A lysine on a loop stands out at this site, with both the heavy and light chains of the starting antibody Fv gathered around it. It belongs to the target, a nuclear transport factor 2 family protein from Sphingobacterium.

Target sequence: MKDQIFKLEKAYWTGMENHDLETVTNLTYFPCVLASKNGPRIMTEDDFKKVFEQAEGMEMKVNKIDDVKFHNASDEVAVIAYRIELMHKVKGEEVISKCACSSTWLKIENTWKCIQHAEADIELE

Starting Fv: VH: EVQLVESGGGLVQPDGSLRLSCAVSGYSLDSGRTWNWIRQTPGKGLEWVASVNSKGETYYNPSVKGRITISRDGSKNTFYLQMNSLRAEDTAVYYCAKLPLLSSSSPEDVWGQGTLVTVSS VL: DIQLTQSPSSLSASVGDRVTITCRASKSLEFGWVSYLNWYQQKPGRAPKLLIYAESTLQSGVPSRFSGSGSGTHFTLTISSLQPEDFATYYCQQIFGDTLTFGQGTKVEIK

All structures here are computed, and the effects on binding are predictions that no experiment has tested. Numbering runs sequentially along each chain, and antibody residues are marked heavy or light. The parent sequence is the best design so far.

Problem. How does a variant with light Gly32→Ala and Ser35→Asp, both in CDR-L1, compare with the starting design?

Solution. It ranks far better and becomes the parent sequence. Light Ala32, like the glycine, only grazes target Met60 and His88, and light Asp35 keeps the serine's hydrogen bond to target Asn38. Elsewhere, light Glu55 gains a salt bridge to target Lys37. Alanine may steady the loop and aspartate may suit the nearby lysine, but their effects cannot be separated.

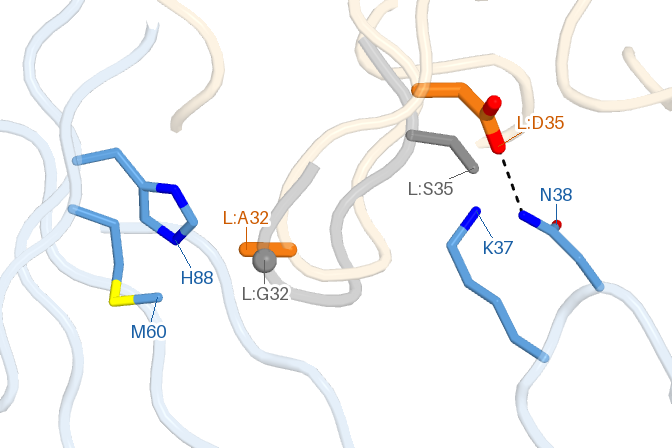
Light Gly32→Ala and Ser35→Asp, with old side chains gray, new ones orange, and target Lys37, Asn38, Met60 and His88 blue. Only one of the repeated predictions is pictured each time, with dashes for its possible hydrogen bonds; the text follows the consensus of the predictions, so the two can differ.

Problem. What follows from light Trp33→Arg in CDR-L1?

Solution. The variant comes out far behind in the prediction and is dropped. Tryptophan lies against target Leu34, Arg41 and Glu119, hydrogen bonding to the last. Arginine forms a salt bridge with that glutamate but gives up the other packing, suggesting that a charge pair cannot replace the broad ring.

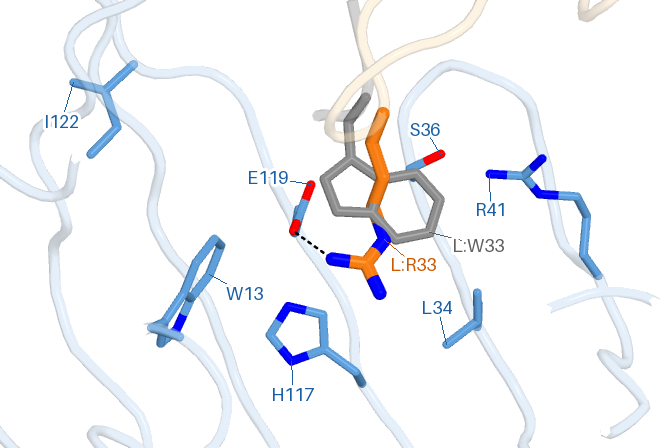
Light Trp33→Arg beside target Leu34, Arg41 and Glu119.

Problem. How do heavy Glu57→Asp in CDR-H2, light Trp33→Tyr in CDR-L1 and light Phe96→Ile in CDR-L3 fare together?

Solution. They rank far worse, so the parent sequence stays. In the parent, heavy Glu57 brushes target Gly92, light Trp33 bonds to target Glu119, and light Phe96 rests on target Met58. The variant cannot be placed reliably on the target, so its contacts are unknown and no single mutation can be blamed.

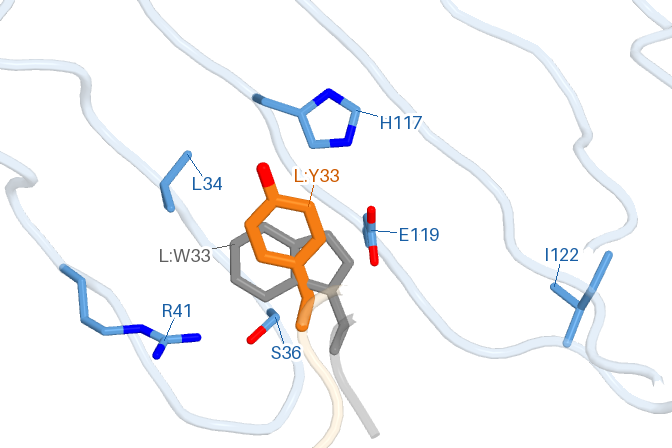
Light Trp33→Tyr with target Leu34, Arg41 and Glu119.

Problem. What is the effect of heavy Ser104→Ile in CDR-H3 with light Leu100→Asp in CDR-L3?

Solution. This pair ranks better and is carried forward. Light Leu100 hardly reaches the loop lysine, target Lys91, whereas aspartate forms a salt bridge with it. Heavy Trp48 and Ser51 also close against the lysine, although its hydrogen bonds to the backbone of light Ile95 and Gly97 disappear. Heavy position 104, previously without a stable contact, gains a backbone-to-backbone hydrogen bond with target Leu124. Pairing the lysine's charge is a plausible benefit, but either mutation may contribute.

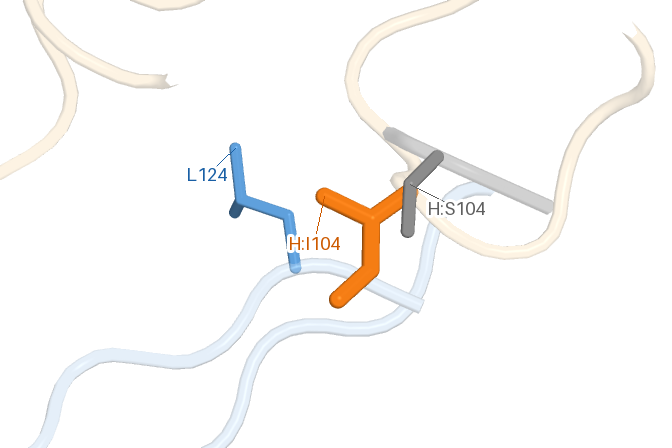
Heavy Ser104→Ile next to target Leu124.

Problem. Where does heavy Leu101→Met in CDR-H3 place the design?

Solution. It falls behind in the prediction, and leucine stays. Leucine sits against target Val90, Glu93 and Val95, while methionine finds no lasting contact. A branched side chain probably fits this patch better than a longer, more flexible one.

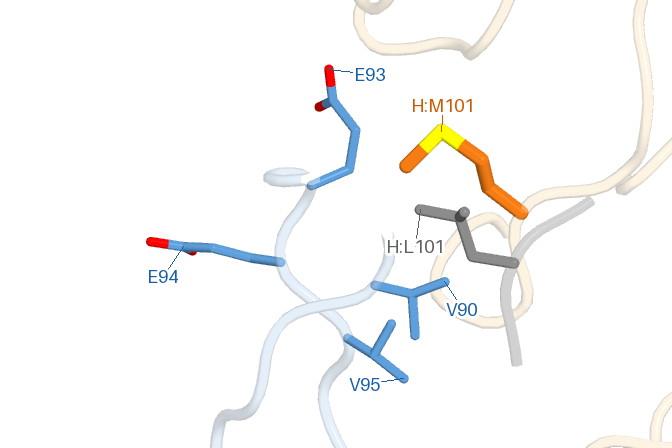
Heavy Leu101→Met near target Val90, Glu93 and Val95.

Problem. What happens with light Ala32→Gly and Trp33→Phe?

Solution. The ranking is about level, and neither is adopted. In the current parent, light Trp33 lies among target Trp13, Ile84, Leu86, Cys99, Glu119 and Ile122, a largely hydrophobic pocket. Phenylalanine instead meets target Leu34, Ser36, His117 and Glu119, while glycine loses alanine's packing against target Met60. The new contacts may roughly offset those lost.

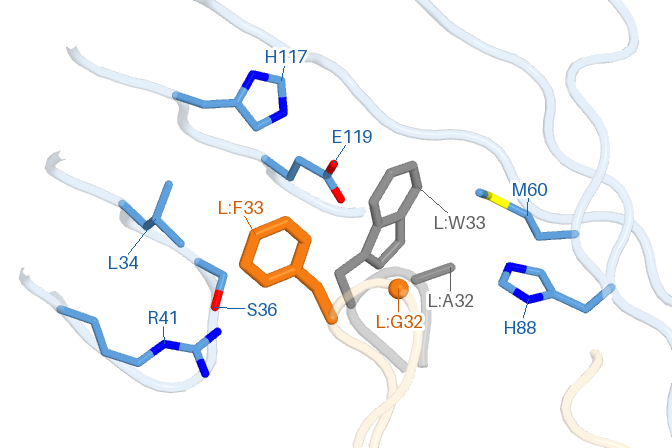
Light Trp33→Phe and Ala32→Gly among target Leu34, Met60, His117 and Glu119.

Problem. What comes of heavy Leu102→Phe in CDR-H3 with light Asp100→Glu?

Solution. The variant ranks worse and is set aside. Heavy Leu102 rests on target Val90, but phenylalanine only skims target Val95, which heavy Leu101 no longer packs against. Light Glu100 keeps the salt bridge to target Lys91. The bulkier ring may unsettle CDR-H3, though a cost from the longer acid cannot be excluded.

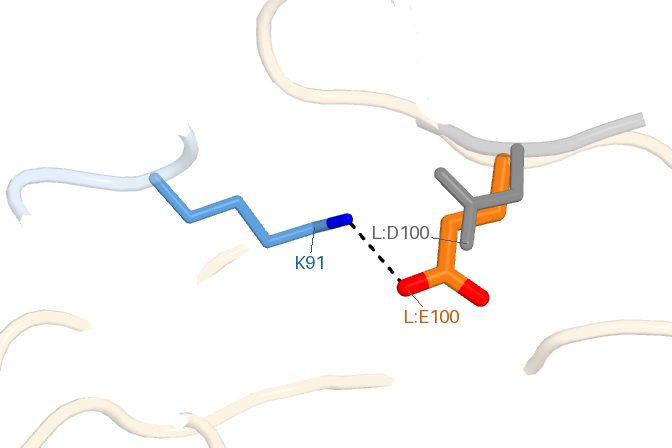
Light Asp100→Glu beside target Lys91.

Problem. How does the CDR-L1 combination of light Glu30→Tyr, Trp33→Phe and Val34→Ile compare?

Solution. It comes out ahead in the prediction and becomes the parent sequence. Light position 30 trades a salt bridge with target Arg41 for packing against target Lys37 and a hydrogen bond to target Glu119. Light Phe33 occupies the tryptophan's pocket, losing target Ile122 but adding Ser97, Lys98 and Cys101. Light Ile34 rests on target Ser97, whereas valine makes only glancing contacts elsewhere. The loop seems to fit more closely as a whole, though no mutation is isolated.

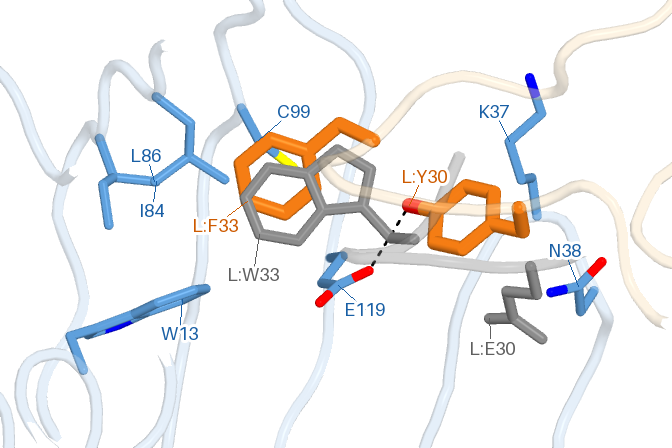
Light Trp33→Phe and Glu30→Tyr with target Trp13, Lys37, Ile84, Leu86, Cys99 and Glu119.

Problem. What results when light Phe33→Pro joins light Phe96→Thr and Asp98→Gln in CDR-L3?

Solution. The prediction puts this variant far behind, and the parent sequence stands. Proline touches target Leu86, Cys99 and Ile122 but lacks the ring's reach to Trp13, Ile84 and Cys101. Light Thr96 still meets target Met58, while light Gln98 loses aspartate's hydrogen bond to the backbone of target Lys91. An underfilled pocket and the missing bond may both matter.

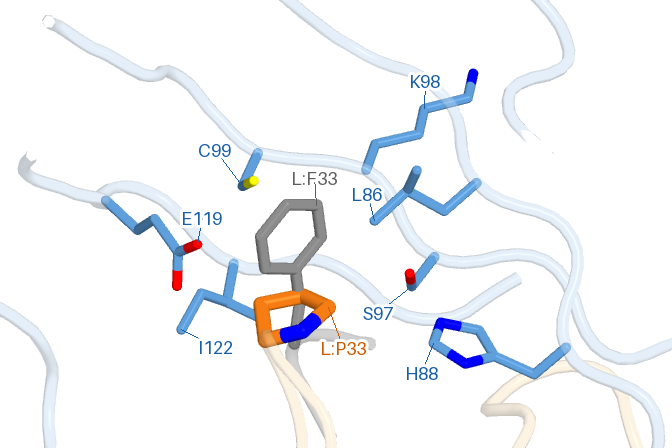
Light Phe33→Pro near target Leu86, Cys99 and Ile122.

Problem. How do heavy Arg33→Gly in CDR-H1, heavy Ser54→Arg in CDR-H2 and light Ile34→Pro fare?

Solution. Together they rank worse, and none is kept. Heavy position 33 only brushes target Glu93 either way, and heavy position 54 exchanges hydrogen bonds to that glutamate for a salt bridge. Light Pro34 leans on target His88 instead of Ser97, and the backbone of light Ala32 loses its hydrogen bond to that serine. Proline may distort CDR-L1, although the heavy mutations could share the cost.

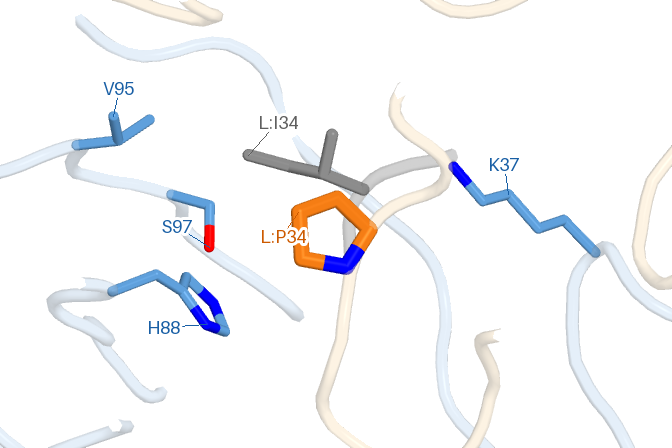
Light Ile34→Pro with target His88 and Ser97.

Problem. What does light Phe33→Leu do alone?

Solution. Leucine comes out behind in the prediction, so phenylalanine remains. It keeps target Leu86, Cys99 and Glu119 but loses Trp13, Ile84, Ser97, Lys98 and Cys101. Hydrophobicity alone seems insufficient without the reach of an aromatic ring.

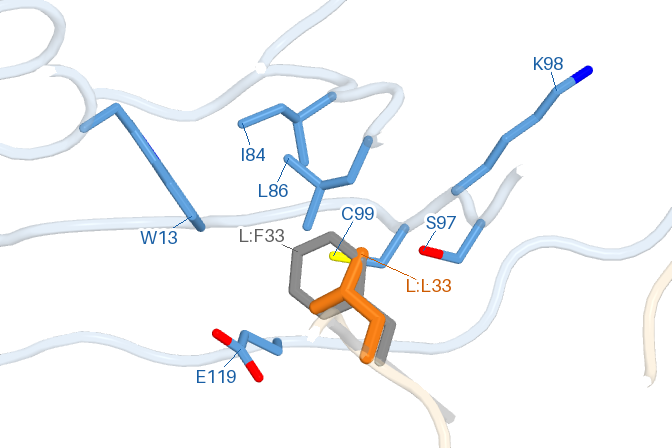
Light Phe33→Leu among target Trp13, Ile84, Leu86, Cys99 and Glu119.

Problem. Where does light Phe31→Tyr in CDR-L1 stand?

Solution. It roughly ties with the parent sequence, which is retained. Both rings lie against target Met58, Met60 and His88, with tyrosine touching target Ala55 in place of Glu59. The shared ring probably does the work, as the hydroxyl gains no hydrogen bond to the target.

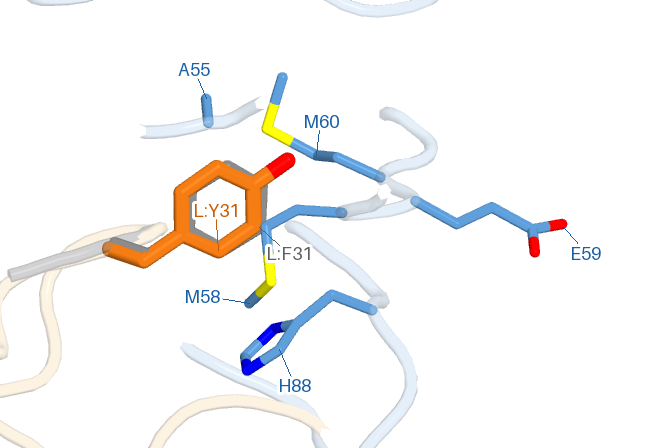
Light Phe31→Tyr beside target Ala55, Met58, Glu59, Met60 and His88.

Problem. What follows from heavy Leu102→Pro?

Solution. The variant ranks better, and proline is carried forward. In this parent the leucine only grazes target Val95, as does proline, so direct contacts do not explain the result. Neighboring heavy Leu101 regains packing against target Val90, suggesting that proline holds the loop in a useful shape.

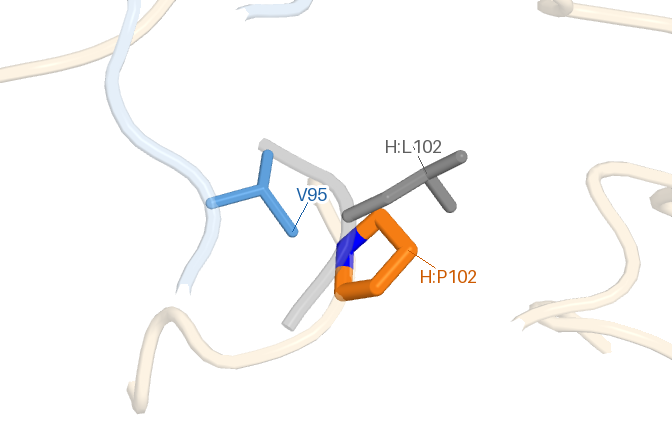
Heavy Leu102→Pro next to target Val95.

Problem. How does light Gly97→Ser in CDR-L3 compare?

Solution. The ranking hardly moves, and glycine stays. Glycine makes glancing contact with target Met58, Val90 and Lys91, and serine only with the lysine. Light Ala32 loses its packing against target Leu86, apparently at little cost.

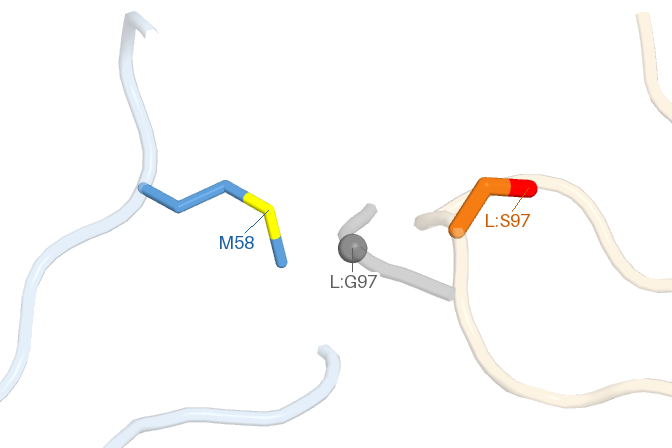
Light Gly97→Ser near target Met58.

The best design overall carries heavy Leu102→Pro and Ser104→Ile with light Glu30→Tyr, Gly32→Ala, Trp33→Phe, Val34→Ile, Ser35→Asp and Leu100→Asp. It ranks far better than the start, and its interface is predicted with confidence.

Final Fv: VH: EVQLVESGGGLVQPDGSLRLSCAVSGYSLDSGRTWNWIRQTPGKGLEWVASVNSKGETYYNPSVKGRITISRDGSKNTFYLQMNSLRAEDTAVYYCAKLPLPSISSPEDVWGQGTLVTVSS VL: DIQLTQSPSSLSASVGDRVTITCRASKSLYFAFIDYLNWYQQKPGRAPKLLIYAESTLQSGVPSRFSGSGSGTHFTLTISSLQPEDFATYYCQQIFGDTDTFGQGTKVEIK

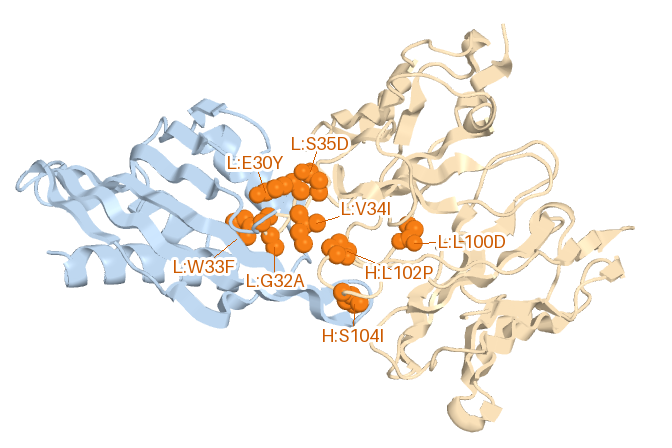
The final complex, with the target pale blue, the Fv pale orange and side chains that differ from the start as orange spheres.

The predictions favor a binder that surrounds target Lys91, with an acid at light position 100 pairing its charge, light Asp98 bonding to its backbone, and heavy Thr34, Trp48, Ser51 and Tyr59 packed around it. Nearby, they favor branched leucine at heavy 101 against target Val90, followed by proline at heavy 102.

In CDR-L1, they favor phenylalanine at light 33, reaching target Trp13, Ile84, Leu86 and Cys99, in a loop that also carries Tyr30, Ala32 and Ile34. Either phenylalanine or tyrosine serves at light 31 against target Met58 and Met60, while the acids light Asp35 and Glu55 pair with target Lys37.

The predictions argue against arginine or leucine at light 33 and methionine at heavy 101. Proline at light 33 or 34, tyrosine at light 33 and phenylalanine at heavy 102 also warrant caution, though each falls behind only in combination with other mutations.